The target is a YdhG-like domain-containing protein from an unclassified Spirochaetota bacterium; this sequence may be one domain of it.

Target: MFYVMRTDATTVAEYLQQIPQQWKTLVDATRERLLASIPSGYDESLRWGMISYEVPLEVSGPTYNHQPLMFAALAAQKNYCSLYLSAIYSDPARRGQLEKAFDEIGKRPNLGKSCVRFTSLQDIPLEAIGNMLSQIPVDEFLTMYRRAKTL

Its site spans helices, strands and loops, mixing aromatic and methionine side chains with polar ones. The binder is a 93-residue minibinder with three helices.

Starting design: DEEKEEDLRDAEIDFDVLAQVLIMALNDIVKNGDYNEEKVEEAKDMYQELKKQFEELEKLGGGDVLEEKEKQFEEVDRELEDILKKKEEKKKR

A model of the two together, with the target as the first chain:
């Protein structure tokens, strides 16, 4: 039997079973913190081969790519885990807070193209990230996304 | 072929996430109307990275995906150009 890992999963539960064993504990712990911190109104789903925390289209209305807006997303990759933080990266003040959070734990961020890459909980300021996410309710996130002119 | 298909999907995700981040950063600049130098420079840096990600999609042979991403890239490019023009207009006295 041949597997196409992560692309075959349609639920978060399936995804968690299919990711490499070396990342299961790290992903589980990260997910627990995200679930505890992310405000109500965001949905958890499997999207793009990732655990996505997103605003449903029926709440946001049309989006630029016709997909639910990503608030955050968590993925296990071959060599690291990635935590996508679109709600933080879109705001310079929150990016500054993220940088300070890394400084406080004495770590330099391993930044991808809109994500934090990490291989252990010690390398990421997850409590601070959770606190930052907890302060962004759906209405505020949508305000950050919308232009005054767009319908 | 499977590895190349995974690379294409990863490139699509990277483009989509950064495009969303950049759109939100541009909207913040427009809403505040002050065209803060730091915010504008960060948006320009994100645009350059988005351009690199689009080029990666082209390299990977994106097909139908590339066409949709090109439209999104062009829209973001236009919005950034508009912001740069407005910033220059505010600097003239």
């Amino acid at each position: 039997m041949f597997y196409v890992m992560r692309t075959d999963a349609t639920t978060v539960a399936e995804y968690l079973q299919q990711i490499p064993q070396q990342w299961k504990t790290l992903v589980d712990a990260t997910r627990e913190r995200l679930l505890a911190s992310i405000p109500s109104g965001y949905d958890e789903s499997l999207r793009w081969g990732m655990i996505s925390y997103e605003v449903p289209l029926e709440v946001s209305g049309p989006t630029y790519n016709h997909q639910p807006l990503m608030f955050a997303a968590l993925a296990a990759q071959k060599n690291y885990c990635s935590l996508y933080l679109s709600a933080i990266y879109s705001d310079p003040a929150r990016r500054g807070q993220l940088e300070k959070a890394f400084d406080e734990i004495g770590k330099r961020p391993n930044l991808g193209k809109s994500c934090v890459r990490f291989t252990s909980l010690q390398d990421i300021p997850l409590e601070a990230i959770g606190n930052m996410l907890s302060q962004i309710p759906v209405d505020e996130f949508l305000t950050m996304y919308r232009r005054a002119k767009t319908l | 072929d499977e590895e190349k298909e995974e690379d294409l999907r990863d490139a699509e995700i990277d483009f989509d996430v950064l495009a969303q981040v950049l759109i939100m950063a541009l909207n913040d600049i427009v809403k505040n109307g002050d065209y803060n130098e730091e915010k504008v420079e960060e948006a320009k840096d994100m645009y350059q990275e988005l351009k690199k990600q689009f080029e990666e999609l082209e390299k990977l042979g994106g097909g139908d995906v590339l066409e949709e991403k090109e439209k999104q890239f062009e829209e973001v490019d236009r919005e950034l150009e508009d912001i740069l023009k407005k910033k220059e207009e505010k600097k003239k006295r």

All structures and binding effects here are computed predictions, not measurements. Each step mutates the current lead, initially the starting design, and is compared with it.

## Step 1

Problem: What do V21L and V30Y do in the binder's first helix?

Solution: Predicted affinity holds steady, and the current lead stays. L21 still touches target S86 and Y89 but loses S90, while Y30 gains packing and a hydrogen bond with target R147. Binder D14 loses its hydrogen bond to target Y84, so gains and losses may cancel.

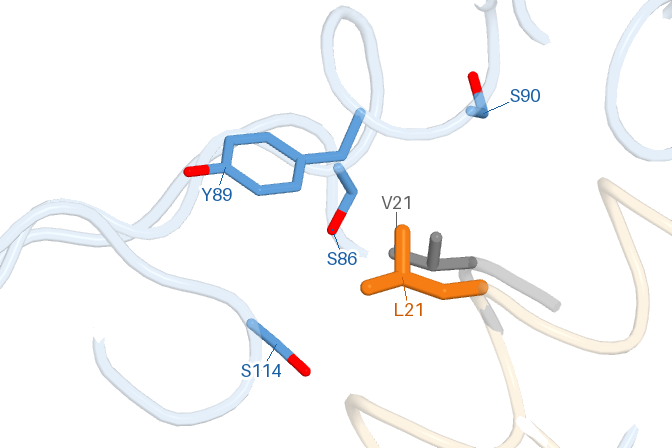
V21L near target S86, Y89 and S90, with the old side chain gray, the new one orange and target residues blue. Dashes in these pictures mark polar contacts in a single prediction; the text goes by what most predictions agree on, which may be fewer bonds.

## Step 2

Problem: How do the first-helix isomer swaps I13L and L18I fare?

Solution: They leave predicted binding about level and are dropped. L13 keeps target W48 and M50 but loses Y84, as does binder D14. I18 rests against target K113, which leucine only grazed. Both positions seem to tolerate a reshaped hydrophobic side chain.

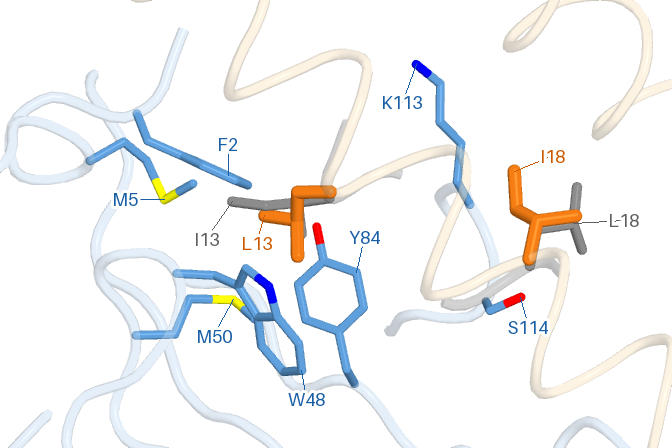
I13L and L18I with target W48, M50, Y84 and K113.

## Step 3

Problem: What follows from L18V and Q20E?

Solution: Predicted affinity decreases, so neither is kept. V18 stays marginal, brushing target K113. E20 retains glutamine's contacts with target Y64, L69 and the M70 backbone, adding M70 packing and a hydrogen bond to S86. Placing a charge among largely nonpolar neighbors may cost more than those contacts repay, though L18V could contribute.

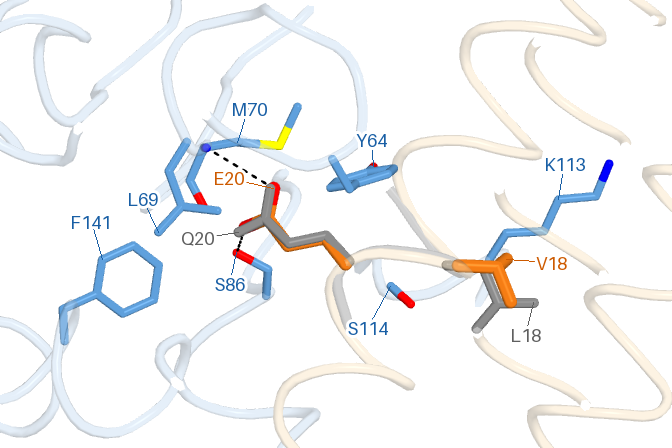
Q20E and L18V with target Y64, L69, M70, S86 and K113.

## Step 4

Problem: How does the first helix respond to A19M and M24L?

Solution: The variant matches the current lead in silico and is set aside. M19 leans on target Y64 as alanine did. L24 occupies methionine's place among target S90, F141, M144 and Y145, suggesting that this greasy patch accepts either side chain.

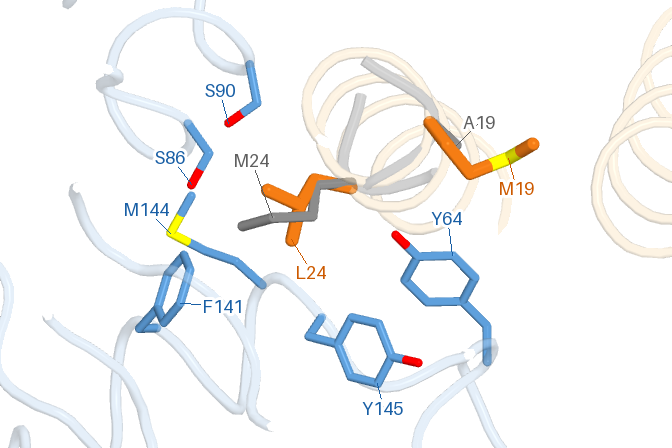
M24L and A19M with target Y64, S90, F141, M144 and Y145.

## Step 5

Problem: What happens with E42R in the second helix and Q72R in the third?

Solution: Predicted affinity hardly moves, and the current lead stands. R42 gives up glutamate's salt bridge to target R95 and merely skims P92. R72 stays against target Y64 and adds a hydrogen bond to its backbone. Either the salt bridge is worth little or the new bond compensates.

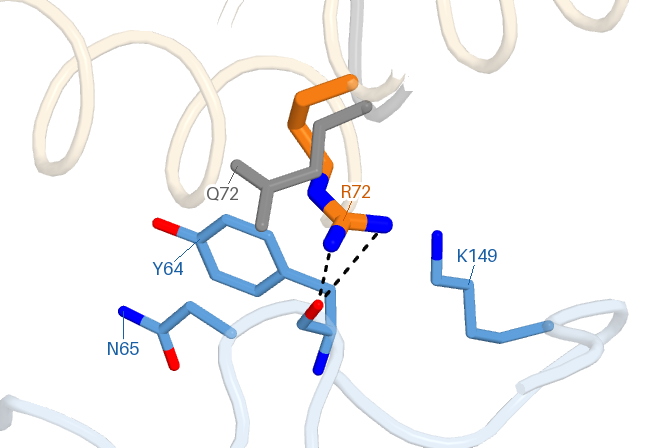
Q72R with target Y64 and N65.

## Step 6

Problem: What is the effect of K31P in the first helix and E79Y in the third?

Solution: No clear change in binding is predicted, and both are dropped. K31's hydrogen bond to the target T143 backbone disappears, as does E79's salt bridge to target R147. Neither replacement finds a steady partner, so those polar links appear dispensable.

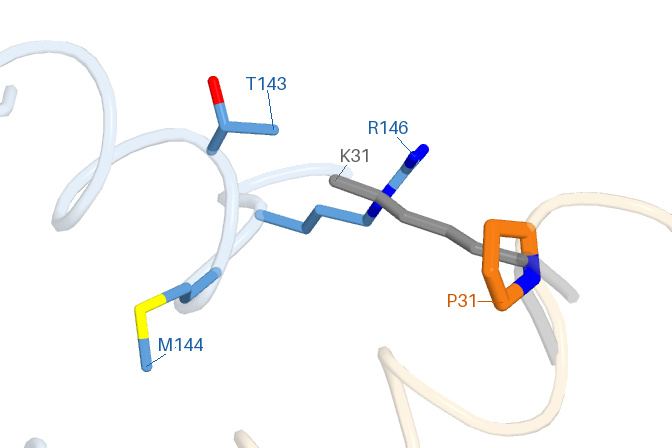
K31P with target T143, M144 and R146.

## Step 7

Problem: How does V21L fare alongside the third-helix mutation E68D?

Solution: The pair performs like the current lead in silico and is not adopted. This time L21 keeps valine's partners, target S86, Y89 and S90. D68 loses glutamate's faint contact with target N65 and H66. As in step 1, leucine at 21 brings no evident advantage.

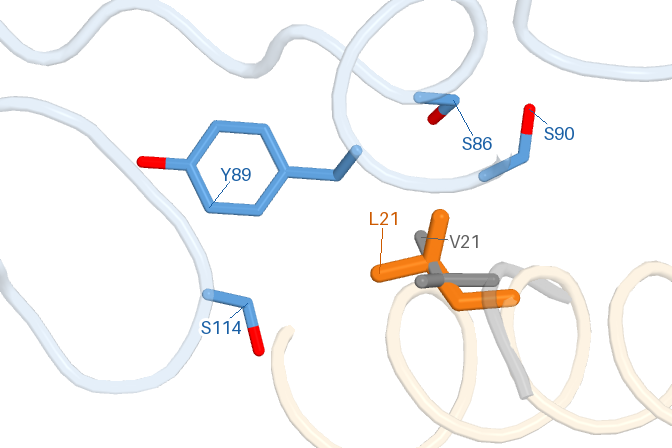
V21L with target S86, Y89 and S90.

## Step 8

Problem: What comes of V17I in the first helix and Q53G in the second?

Solution: Predicted affinity is essentially unchanged, so the current lead remains. I17 holds target M70 and Y84 but loses S114, and G53 lacks the side chain that reached target K113. New hydrogen bonds from binder D16 and E68 to target N65 and H66, respectively, may offset this.

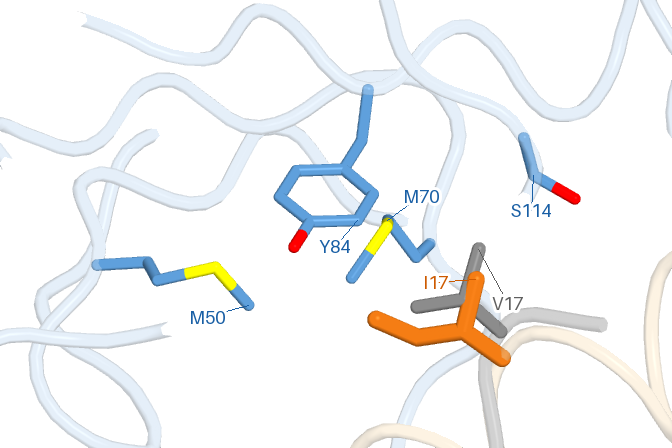
V17I with target M70, Y84 and S114.

## Step 9

Problem: What do Q20I and N27D do along the first helix?

Solution: They are predicted to diminish binding sharply and are discarded. The complex cannot be modelled reliably, so the new contacts are unknown. Previously, Q20 hydrogen-bonded to the target M70 backbone and N27 to that of Y145. Neither isoleucine nor charged aspartate can donate a side-chain hydrogen bond, a plausible cause, though the two effects cannot be separated.

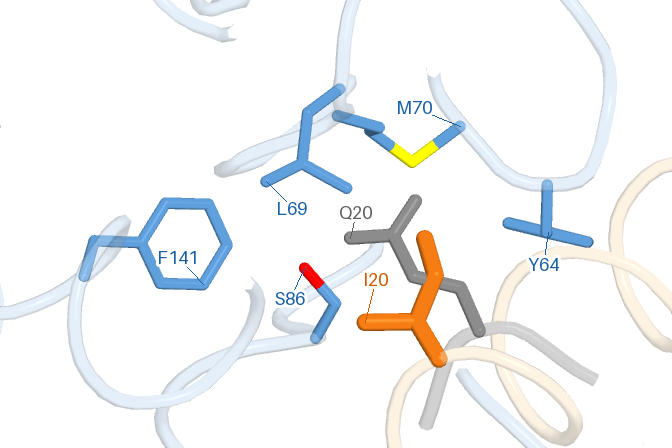
Q20I with target Y64, L69 and M70.

## Step 10

Problem: How do K31R and E42L compare with the original residues?

Solution: The variant outperforms in silico and becomes the current lead. R31 keeps lysine's hydrogen bond to the target T143 backbone, adds one to the R146 backbone, and lies against T143 and A148. L42 trades the salt bridge for packing against target D91, P92 and R95. Arginine's broader bonding head and leucine's nonpolar surface could each help.

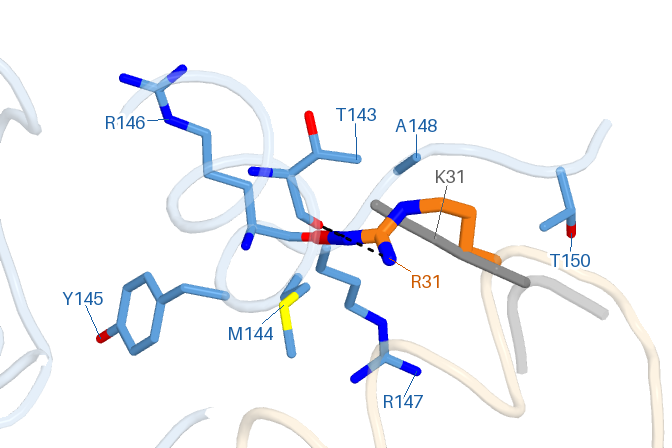
K31R with target T143, R146 and A148.

## Step 11

Problem: What happens when L42Y is combined with E79F?

Solution: Predicted affinity increases, and both mutations join the current lead. Y42 keeps target P92 and R95, leaves D91, and now lies against Y89 while hydrogen-bonding to its backbone. F79 loses the salt bridge and scarcely reaches target R147. Tyrosine's pairing of ring and hydroxyl is the likelier source of the gain, but is not tested alone.

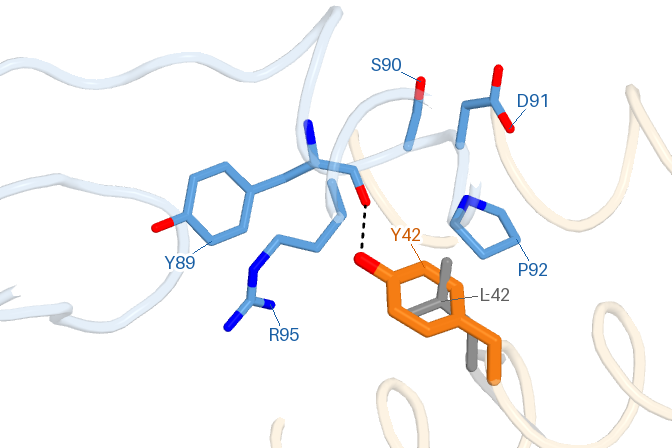
L42Y with target Y89, P92 and R95.

## Step 12

Problem: How do V17Y and N27L affect the first helix?

Solution: This design underperforms in silico and is dropped. Y17 extends beyond target M70 and Y84, reaching L85, S86, S114 and C115 and hydrogen-bonding to the L85 and S114 backbones. L27 touches target Y145 and A148 but loses asparagine's hydrogen bond to the Y145 backbone. Binder I23 and M24 also lose target Y145. The bulky ring may displace the helix, or the missing amide may loosen it.

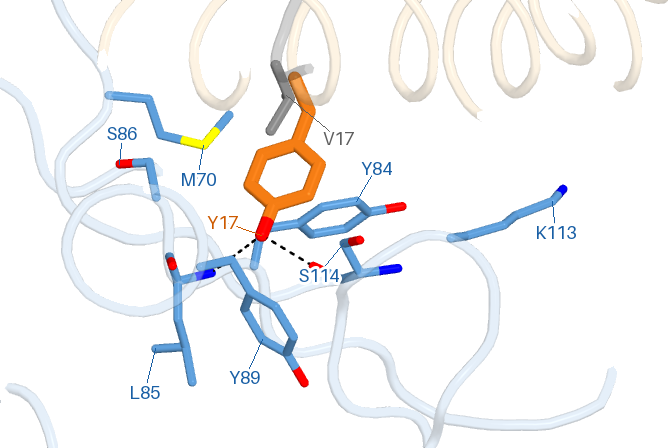
V17Y with target M70, Y84, L85 and S114.

## Step 13

Problem: What do D7R in the first helix and K90R in the third contribute?

Solution: Together they are predicted to boost binding, and both enter the current lead. Neither position touches the target steadily, before or after. Elsewhere, binder V17 and L18 gain contact with target S114 and binder V30 with target L151, while binder D14 loses its bond to target Y84. Any benefit seems indirect; the contacts do not reveal its cause.

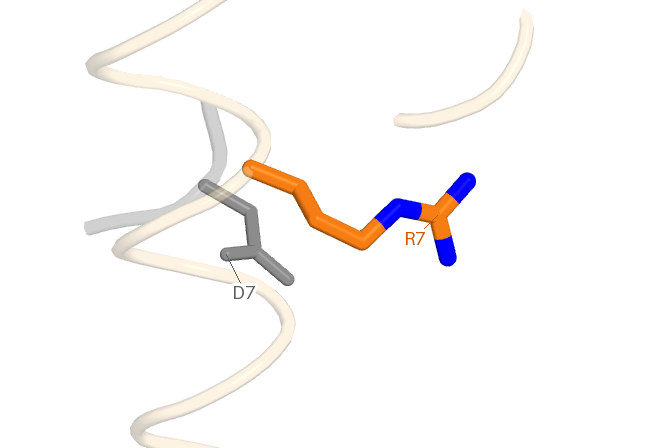
D7R, with no target residue close enough to be drawn.

## Step 14

Problem: What results from D16Q and V21I?

Solution: Predicted binding stays about the same, and neither is retained. Q16 preserves the backbone hydrogen bond with target Y64, adds hydrogen bonds to W48 and N65, and rests on W48. I21 adds target S114 to valine's partners. Binder Q20 loses contact with target Y145, possibly offsetting these additions.

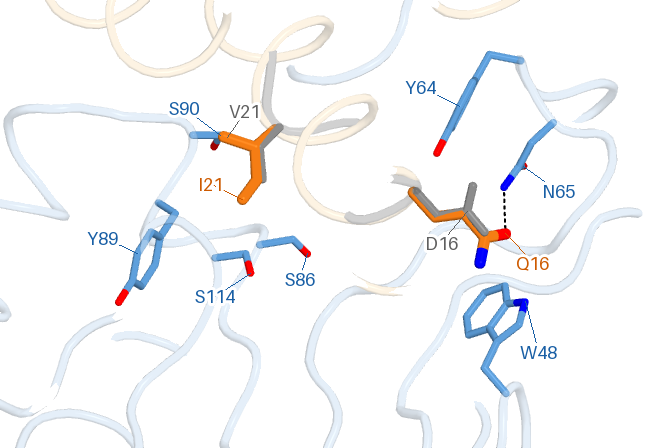
V21I and D16Q with target W48, N65, Y89 and S114.

## Step 15

Problem: How does D16Q fare when paired with D14E?

Solution: The result is level in silico, leaving the current lead in place. The longer E14 hydrogen-bonds to target Y84 and S114, which aspartate only brushed. Q16 again engages target W48 and N65, and binder Q20 again loses target Y145. These extra polar bonds may simply replace bonds to water.

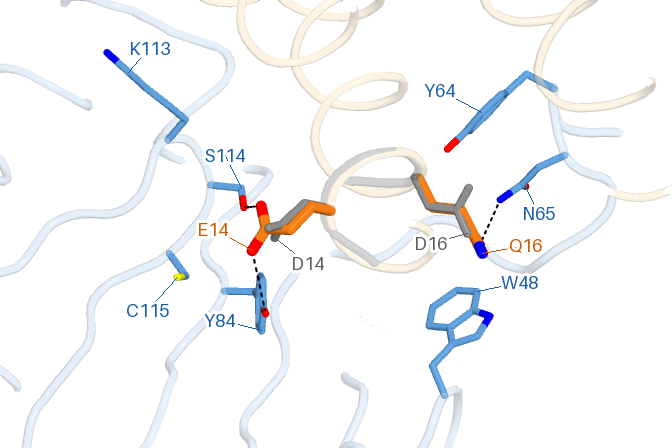
D16Q and D14E with target W48, N65, Y84 and S114.

## Step 16

Problem: What do Y42D and E68P do in the second and third helices?

Solution: Predicted affinity decreases steeply, and both are rejected. D42 forms a salt bridge with target R95 but abandons tyrosine's contacts with Y89 and P92. P68 loses a faint contact with target H66, and binder D16 and L18 also lose target contacts. Lost aromatic packing may be responsible, as may proline distorting the third helix.

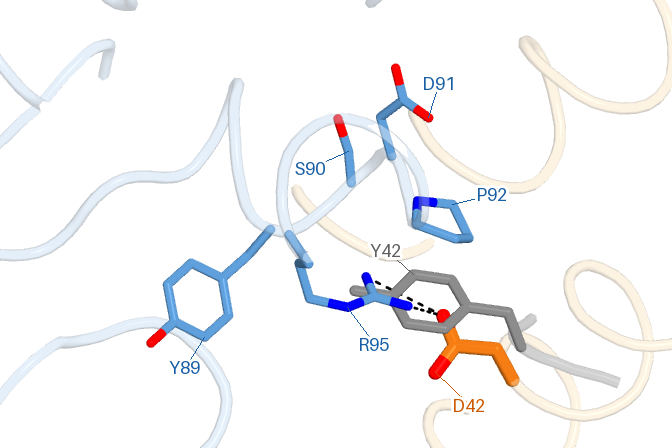
Y42D with target Y89, P92 and R95.

## What this target wants

The best design comes from step 13 and carries D7R, K31R, E42Y, E79F and K90R. It far outperforms the start in silico, with a confidently modelled interface.

Final design: DEEKEERLRDAEIDFDVLAQVLIMALNDIVRNGDYNEEKVEYAKDMYQELKKQFEELEKLGGGDVLEEKEKQFEEVDRFLEDILKKKEERKKR

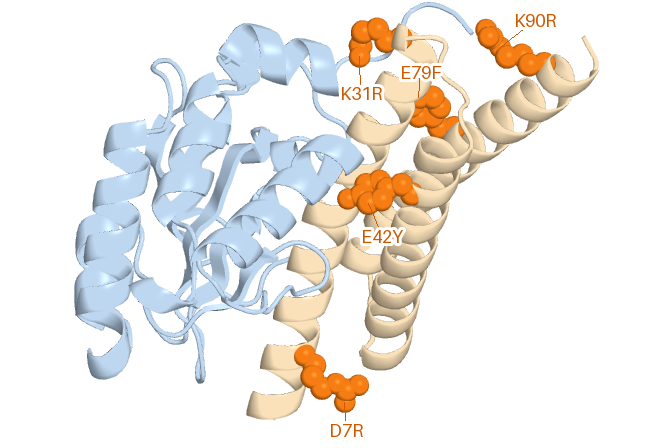
The final complex, with the target pale blue, the binder pale orange and side chains that differ from the start as orange spheres.

The predictions favor a first helix with a hydrophobic face: binder I13 against target W48 and Y84, V17 against M70 and Y84, V21 against Y89, I23 against Y64 and Y145, and M24 against F141, M144 and Y145. Similar aliphatic residues are tolerated at 13, 17, 21 and 24.

They also favor neutral amides at binder positions 20 and 27, bonding to the target backbone at M70 and around Y145. The improving pairs bring arginine at 31, which reaches the target T143 and R146 backbones, and leucine or tyrosine at 42, beside target P92. Salt bridges to target R95 and R147 appear unnecessary.

Because mutations come in pairs, the cautions are tentative: the predictions disfavor replacing binder Q20 or N27, and placing tyrosine at 17, aspartate at 42 or proline at 68. Extra contacts alone do not ensure higher predicted affinity.